Biochemist: The target is a phage gp6-like head-tail connector protein from Bacillaceae.

Target sequence: MLNDVKEFLRVDGTYEDGVILSLIEAAKAELTLSGVAERKKADPDYPLYELAIKVIVTQNYEDRGLEKRDNRVLETLILKLKNFSVVVSPNE

Starting antibody Fv, numbered sequentially along each chain (H: heavy, L: light, target unprefixed): VH: QVQLQESGPGLVKPSQTLSLTCTVSAYSISNLSALNWIRQHPGKGLEWIGYINASGSTTYNPSLKSRVTISRDTSKNQFSLKLSSVTAADTAVYYCARDRYGSGILSWGQGTTLTVSS VL: DIQMTQSPSSLSASVGDRVTITCRASQNISNDLAWYQQKPGKVPKPLIYSASKLQSGVPSRFSGSGSGTDFTLTISSLQPEDVATYFCHQDYSDPDTFGAGTKLELK

The predicted pose of the binder on its target:
């Protein structure tokens, strides 16, 4: 995930890895509080989950402030991820 | 519960292609998260070979990628491993395994032993 | 590849002892770590997922902790049926990798 997020941000080198890792963890926490539990890289909807992480991290990386943002893309991703989790693997 | 069972030849000769099949019961493999192949060498640790997930996406261990194909047959509720050009180093117990959605591996098959011998 | 280093490679303990097994990742893997128990001649059995979450049906004497690079499996009071080899597993980054295992024996 870290390298994919760095590529999305167009960040080279490793000097910002600590900050970006913090933003990834914050994004995971935000999604969990919104009803989207953490996905694994092997899950079928992982590309959507990773995109949601990238959206949140990009907003926080570029803004670093507490300004309210238009999150329609993120809201749509959250709804898709929540809906997918309802339809997979009822045996567990 | 979802059950997994490996089947395969038991013994193959060097340079041949190993073909293993995992039969999944209780649920359609189209509805399960990742389906893995993992092997355990004699007296040693575990090596992940790769997975195929419900969307049909495959990922392989780079150390094996040139020799590995994982595929599925949803009509038979099976997924398969092909490992080409086997050597004695491929002797192991081969497991199929299923991920729990949003977590790691939940279910392991019983394993099938492959011996590569002349 | 992310290397998973388990320690100790083996240990002996008495029934009732607190047992601690560690796993160290060569880079940050968040909480994407699982623990498995494998008894001789048997398949691996999942114990812990997401570093600290107990699998259903696993006794509460098992617990996991840690995040990032340093992880611990603890058995609070060893039972005779806990004799096994324990493996850690990361699925944070491809390829998945496993620790070499910790063989736990009774004294």
């Amino acid at each position: 995930m870290l390298n994919d997020v760095k590529e999305f941000l167009r960040v080279d080198g490793t000097y910002e890895d600590g900050v970006i890792l913090s933003l990834i963890e914050a994004a995971k926490a935000e999604l969990t509080l919104s009803g989207v539990a953490e996905r694994k890289k092997a899950d079928p909807d992982y590309p959507l989950y990773e995109l949601a992480i990238k959206v949140i991290v990009t907003q926080n990386y570029e803004d670093r402030g507490l300004e309210k943002r238009d999150n329609r893309v993120l809201e749509t991703l959250i709804l898709k991820l929540k809906n997918f989790s309802v339809v997979v693997s009822p045996n567990e | 519960q979802v059950q997994l069972q490996e089947s395969g030849p038991g013994l193959v000769k060097p340079s041949q292609t190993l073909s293993l099949t995992c039969t999944v019961s209780a649920y359609s493999i189209s509805n399960l998260s990742a389906l893995n192949w993992i092997r355990q060498h004699p007296g040693k640790g575990l090596e992940w070979i790769g997975y195929i997930n419900a969307s049909g996406s495959t990922t392989y261990n780079p150390s094996l990628k040139s020799r590995v194909t994982i595929s599925r047959d949803t009509s038979k509720n099976q997924f398969s491993l092909k490992l080409s050009s086997v050597t004695a180093a491929d002797t192991a117990v081969y497991y199929c395994a299923r991920d729990r959605y949003g977590s790691g591996i939940l279910s392991w098959g019983q394993g099938t032993t492959l011996t590569v011998s002349s | 590849d992310i290397q998973m280093t388990q320690s100790p490679s083996s240990l002996s303990a008495s029934v009732g002892d607190r047992v601690t097994i560690t796993c160290r990742a060569s880079q940050n893997i968040s909480n994407d770590l699982a623990w498995y128990q494998q008894k001789p001649g048997k398949v691996p059995k999942p114990l812990i997922y997401s570093a600290s979450k107990l699998q259903s049906g696993v006794p509460s004497r098992f617990s996991g902790s840690g995040s990032g690079t340093d992880f611990t499996l603890t058995i609070s009071s060893l039972q005779p049926e806990d004799v096994a080899t324990y493996f850690c597993h990361q699925d944070y980054s491809d390829p998945d990798t496993f620790g070499a295992g910790t063989k736990l024996e009774l004294k």

Structural biologist: All the structures and outcomes we discuss are computed, not measured.

Biochemist: What does H:R98K/L:S30Y/L:S93T do?

Structural biologist: Predicted binding is much weaker. H:R98 in CDR-H3 forms a salt bridge with E92, L:S30 hydrogen-bonds to E25 and K28, and L:S93 grazes K41. Lysine's shorter reach or tyrosine's bulk might disrupt these, but the variant has no reliable placement to inspect.

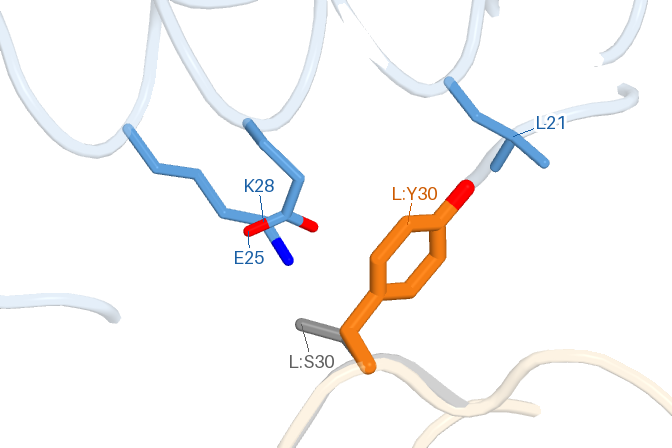
L:S30Y near E25 and K28, overlaid on the earlier pose, with old side chain gray, new orange and target residues blue. Only one of the repeated predictions is pictured each time, with dashes for its possible hydrogen bonds; the description keeps to bonds found in a majority of the models.

Biochemist: Back on the starting design, what about H:Y101S/L:D96E?

Structural biologist: It is a far poorer predicted binder, with no dependable pose. H:Y101 in CDR-H3 hydrogen-bonds to R39 and D45 and packs against them, D43, F84, S85 and V88. Serine probably cannot fill that space, though lengthening L:D96 could also disturb its salt bridge with K41.

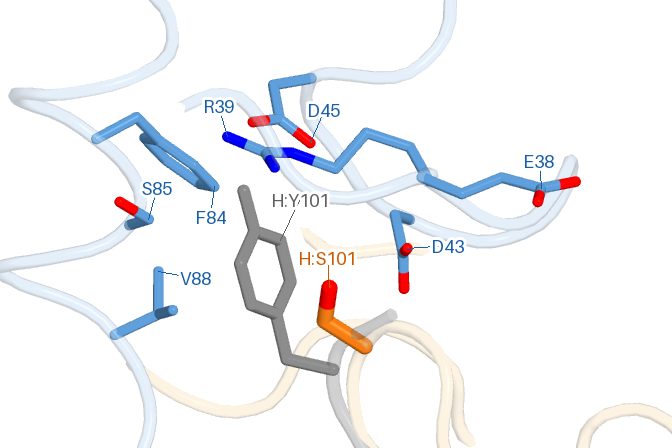
H:Y101S overlaid on the earlier pose, near R39, D45, F84 and V88.

Biochemist: And H:S33Y/H:S103T?

Structural biologist: By the model, it is much less likely to bind. H:S33 in CDR-H1 hydrogen-bonds to D43, while H:S103 only brushes K40. A ring may not fit where the small hydroxyl sits, though the variant's position is too uncertain to tell.

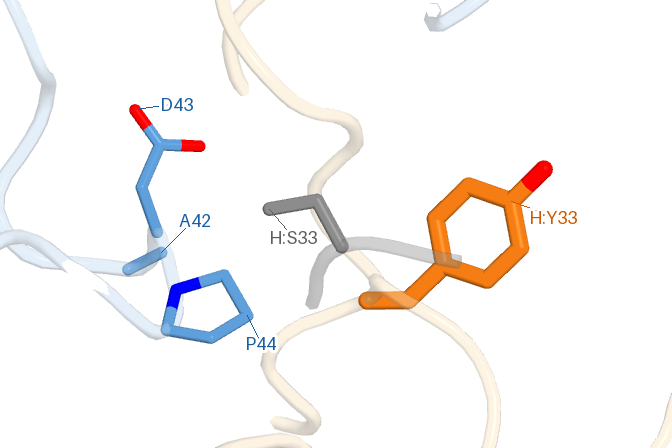
H:S33Y beside A42, D43 and P44.

Biochemist: How does H:N53L/H:S103E fare?

Structural biologist: Predicted binding is stronger, making this the running best. In CDR-H2, H:L53 trades asparagine's hydrogen bond to the A42 backbone for nonpolar packing on A42. H:E103 still only skims K40, although their charges are complementary. Elsewhere, H:A34 gains a backbone hydrogen bond with A42, H:Y51 swaps packing on A42 for a hydrogen bond to K41, and H:Y101 reaches P44, while L:D91 loses its salt bridge to K40. The target loop seems to reseat, and either edit could be responsible.

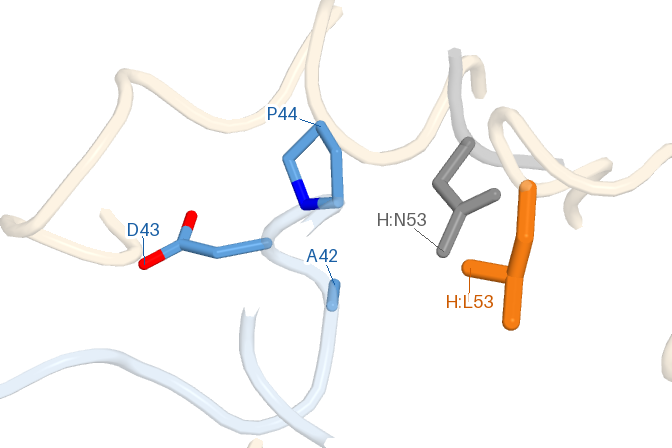
H:N53L with A42, D43 and P44.

Biochemist: Building on that, H:A34I/H:Y101R/L:S50Y?

Structural biologist: It is a much poorer predicted binder and finds no convincing pose. Isoleucine may crowd the backbone bond between H:A34 and A42, arginine lacks the aromatic ring H:Y101 packs with, and tyrosine may spoil the hydrogen bond from L:S50 in CDR-L2 to K40.

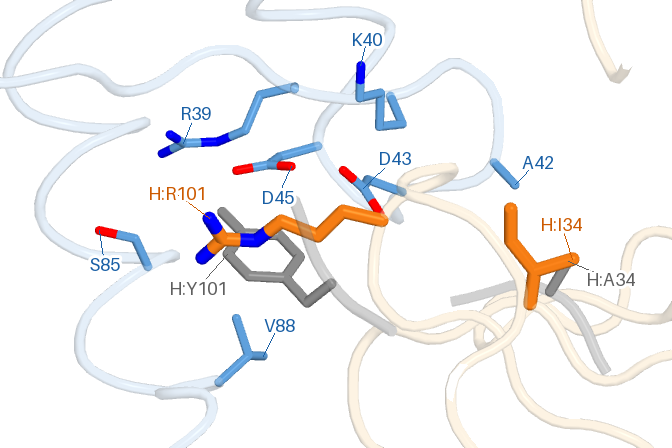
H:Y101R/H:A34I overlaid on the earlier pose, near R39, A42, D43 and D45.

Biochemist: What happens with H:Y51W/L:D91Y/L:D94W?

Structural biologist: Predicted binding is far weaker, and the placement is unreliable. The original residues all face K41: H:Y51 hydrogen-bonds to it, L:D94 in CDR-L3 forms a salt bridge, and L:D91 lies at its edge. Large rings lacking negative charge plausibly suit a lysine less well.

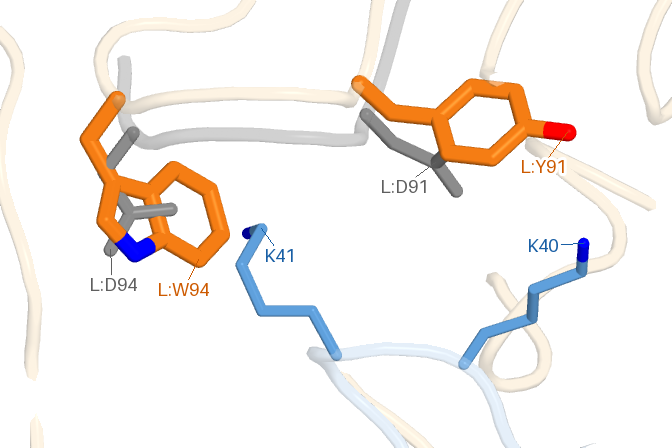
L:D94W/L:D91Y overlaid on the earlier pose, by K40 and K41.

Biochemist: And H:D99S/H:I105R/L:D96V?

Structural biologist: This is a better predicted binder and becomes the running best. H:S99 grazes A42 as the aspartate did, position H:105 makes no lasting contact before or after, and L:V96 gives up a faint touch on K41. The gains lie elsewhere: H:R100 forms a salt bridge with E92, H:Y27 packs on N91, and H:A34 packs on A42. A more positive CDR-H3 may suit the acidic E92, but no edit is isolated.

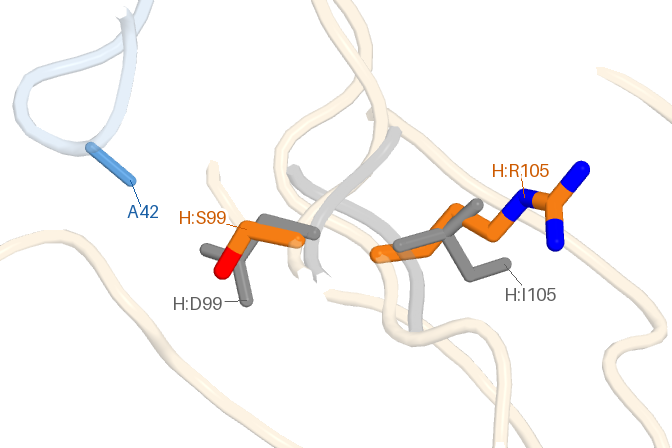
H:D99S/H:I105R, with A42 of the target.

Biochemist: From there, H:G102R/L:Y92E?

Structural biologist: The model rates it much less likely to bind and cannot settle on a pose. H:G102 hydrogen-bonds to D43 through its backbone, a close approach that may leave no room for arginine. L:Y92 has little contact with K41, but its replacement could matter too.

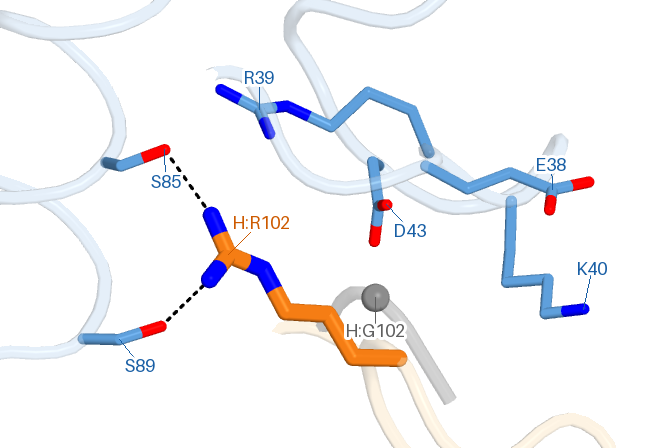
H:G102R near R39, K40 and D43.

Biochemist: What about H:S30A/H:S57T?

Structural biologist: Predicted binding is essentially unchanged, so the running best stays. Neither position, in CDR-H1 and CDR-H2 respectively, keeps in contact with the target before or after, which fits mild substitutions passing unnoticed.

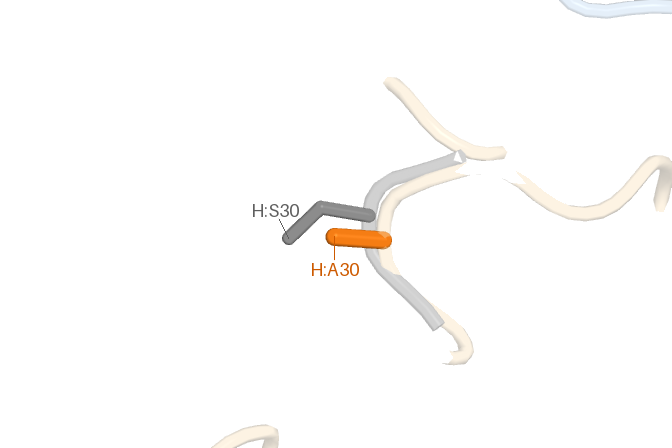
H:S30A, with no target residue near enough to draw.

Biochemist: And H:S33K/L:S93D/L:D94E?

Structural biologist: Predicted binding is much weaker, without a trustworthy pose. Lysine might seem a good partner for D43, but it is probably too long to replace the H:S33 hydrogen bond. The light-chain edits add an acid near K41 and lengthen the one already paired with it, so they may contribute.

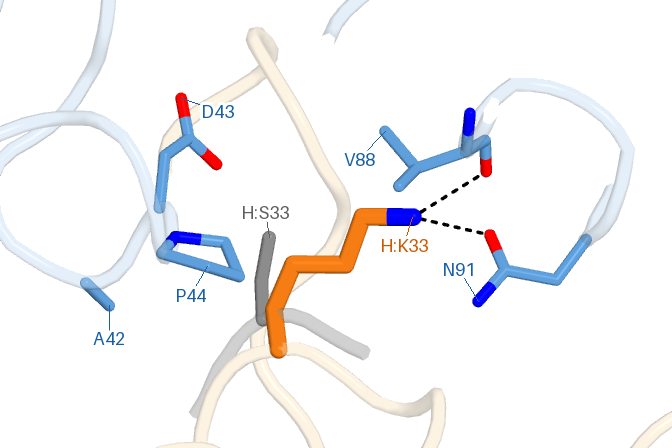
H:S33K near D43, P44 and V88.

Biochemist: How about H:N31S/H:S33Y?

Structural biologist: It is a far poorer predicted binder that the model cannot place securely. H:N31 only skirts P44, F84, V88 and N91. Tyrosine at H:33 now accompanies a large drop with a different partner edit, strengthening the suspicion that the D43 contact needs a small residue.

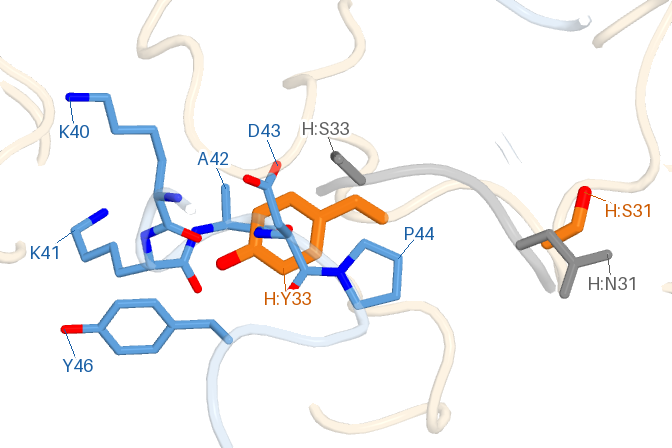
H:S33Y/H:N31S overlaid on the earlier pose, near A42, D43 and P44.

Biochemist: And H:N31L/H:Y101R?

Structural biologist: Binding is much less likely by the model, and no clear pose emerges. H:N31 is peripheral, whereas H:Y101 now packs against E92 as well. Arginine could in principle pair with the nearby acids, but I infer that charge cannot replace the tyrosine's shape and hydroxyl.

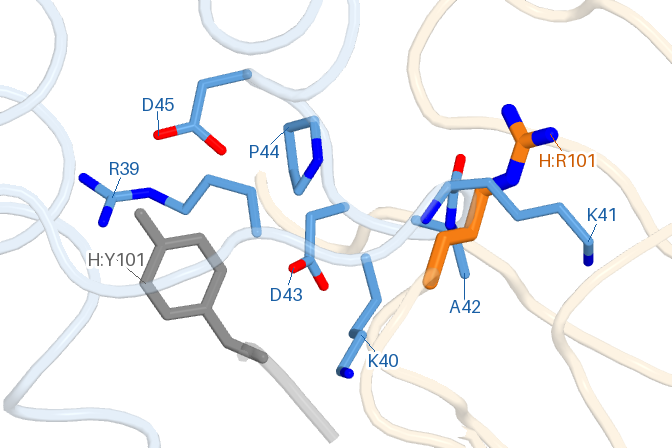
H:Y101R overlaid on the earlier pose, near R39, D43 and D45.

Biochemist: What does H:L32V/L:Y92L/L:D94M give?

Structural biologist: A much poorer predicted binder, with uncertain placement. H:L32 lightly touches P44 and N91, and L:Y92 grazes K41. The clearest chemical cost is at L:D94, since neutral methionine cannot keep the salt bridge to K41, though the other edits may also alter loop shape.

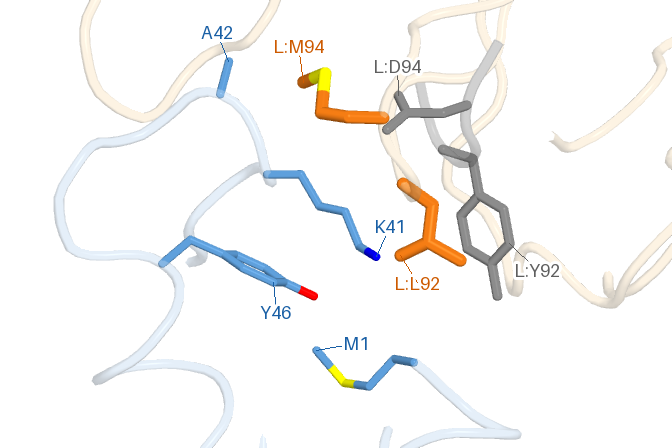
L:Y92L/L:D94M near K41, A42 and Y46.

Biochemist: And H:Y27G/H:S30A?

Structural biologist: Predicted binding is stronger, and this becomes the running best. H:Y27 packs on N91, whereas glycine hardly reaches it, and H:A30 stays clear of the target, like the serine. The contacts don't explain the gain. H:S30A made no evident difference alongside H:S57T, so glycine is the likelier cause, perhaps by letting CDR-H1 relax.

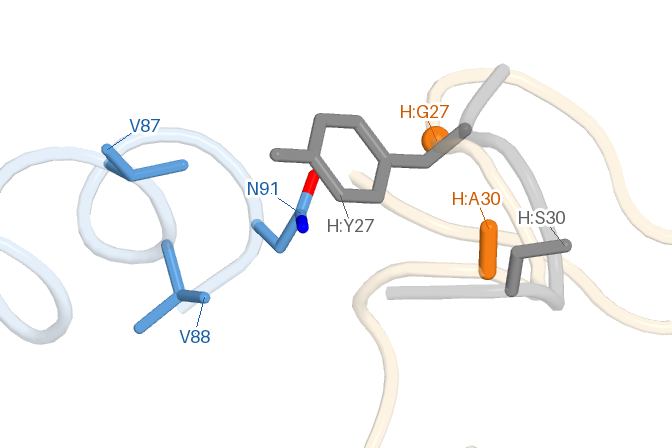
H:Y27G/H:S30A near V87, V88 and N91.

Biochemist: On that background, H:A26L/H:S33F/H:E103H?

Structural biologist: It is far less likely to bind, by the model, and lacks a credible pose. Phenylalanine adds bulk and cannot make the H:S33 hydrogen bond to D43. H:A26 and H:E103 only brush N91 and K40 respectively, though a larger residue or a lost charge could also count.

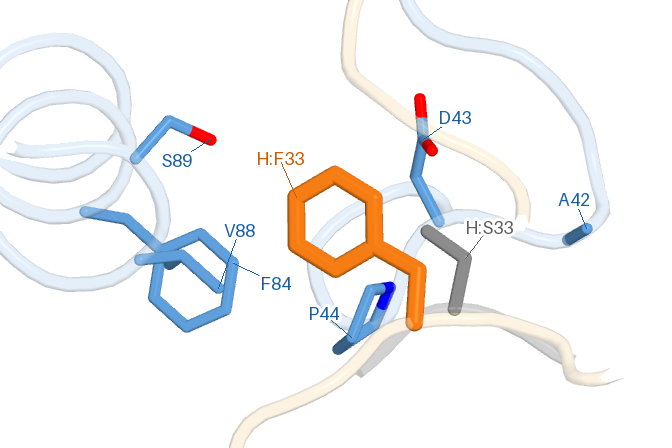
H:S33F near D43, P44, F84 and V88.

Biochemist: What about H:S33F/H:R100S?

Structural biologist: Predicted binding is much weaker, and the pose is unresolved. Besides removing the hydroxyl that meets D43, this removes the arginine that holds E92 by a salt bridge and a hydrogen bond to its backbone. Either loss might suffice.

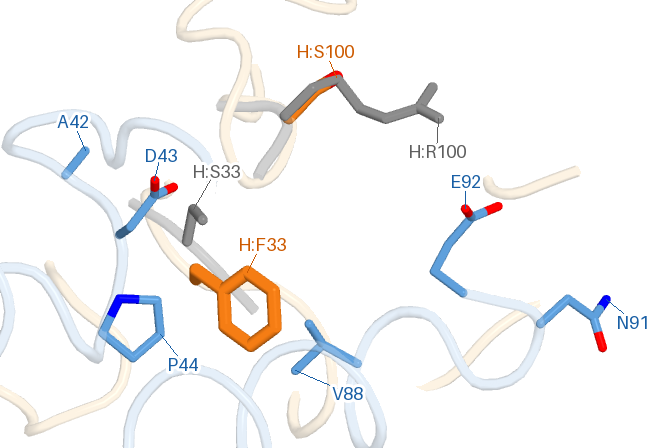
H:S33F/H:R100S with D43, N91 and E92.

Biochemist: And H:Y51R/H:A54F?

Structural biologist: It is a far poorer predicted binder, although it does have a pose. H:R51 loses tyrosine's hydrogen bond to K41 and finds no stable partner, possibly through charge repulsion. H:F54 packs on P44 as alanine did. H:S33 now packs on P44 but loses its bond to D43, and H:V2 and H:L32 stop packing on N91, suggesting a wider shift.

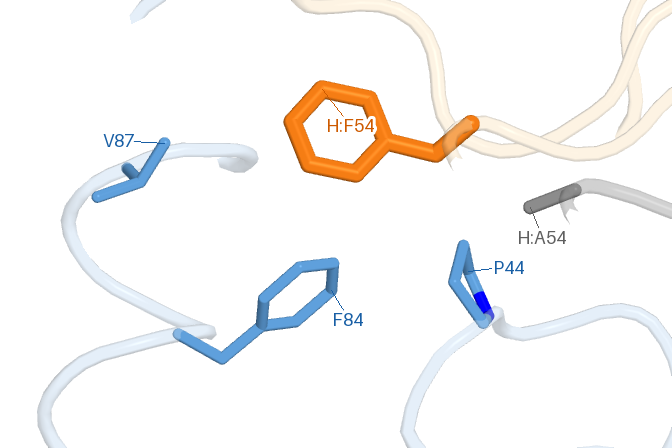
H:A54F near P44, F84 and V87.

Biochemist: How does H:R100H/H:Y101Q do?

Structural biologist: The model finds it much less likely to bind and offers no firm pose. Histidine is shorter than arginine and mostly neutral, a poor match for E92. Glutamine can hydrogen-bond but lacks the broad face that H:Y101 presents to the target.

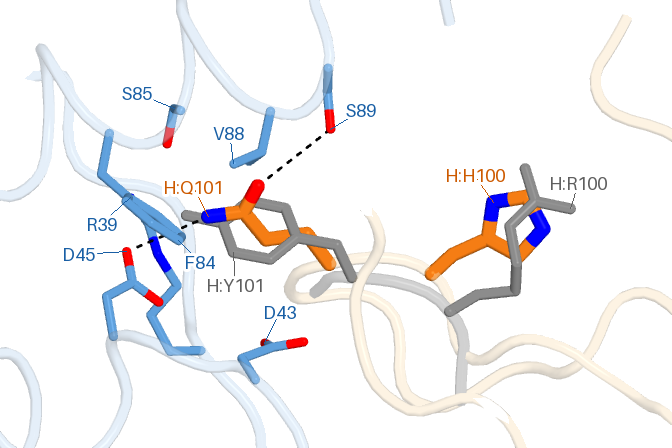
H:Y101Q/H:R100H near R39, D45, F84 and V88.

Biochemist: Which design is best overall?

Structural biologist: The one carrying H:Y27G/H:S30A/H:N53L/H:D99S/H:S103E/H:I105R/L:D96V. Its predicted binding is much stronger than the start's, with moderate confidence in the interface.

Its sequence: VH: QVQLQESGPGLVKPSQTLSLTCTVSAGSIANLSALNWIRQHPGKGLEWIGYILASGSTTYNPSLKSRVTISRDTSKNQFSLKLSSVTAADTAVYYCARSRYGEGRLSWGQGTTLTVSS VL: DIQMTQSPSSLSASVGDRVTITCRASQNISNDLAWYQQKPGKVPKPLIYSASKLQSGVPSRFSGSGSGTDFTLTISSLQPEDVATYFCHQDYSDPVTFGAGTKLELK

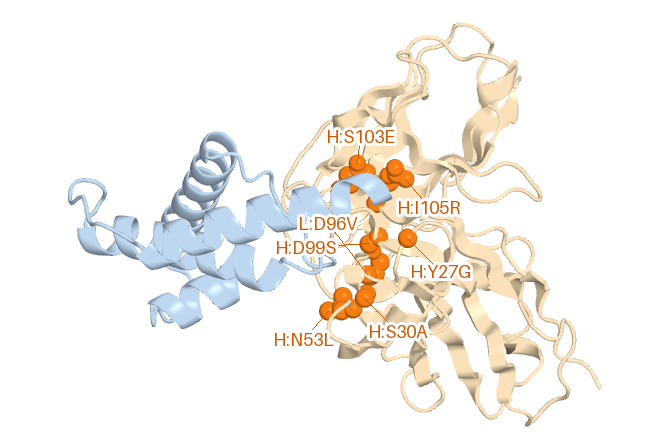
The whole final complex, target pale blue and binder pale orange, with side chains that differ from the start as orange spheres.

Biochemist: So what does this target want from a binder?

Structural biologist: The predictions favor gripping the R39 to D45 loop together with the C-terminal stretch from F84 to E92. Tyrosine at H:101 spans both. Small residues fit against the loop: H:S33 and the H:G102 backbone bond to D43, while H:A34 meets A42. H:L53 and H:A54 add nonpolar packing on A42 and P44.

Charges should be complementary: arginines at H:98 and H:100 for E92, and aspartates at L:32 for K40 and at L:91 and L:94 for K41, which also takes a hydrogen bond from H:Y51.

The predictions argue against bulk at H:33, H:34 or H:102, replacing H:Y101, stripping those charges, or putting a positive residue opposite K41. Since edits always came in groups, these are inferences, best supported at H:33 and H:101. The predicted gains came from leaving those anchors intact and changing the residues around them.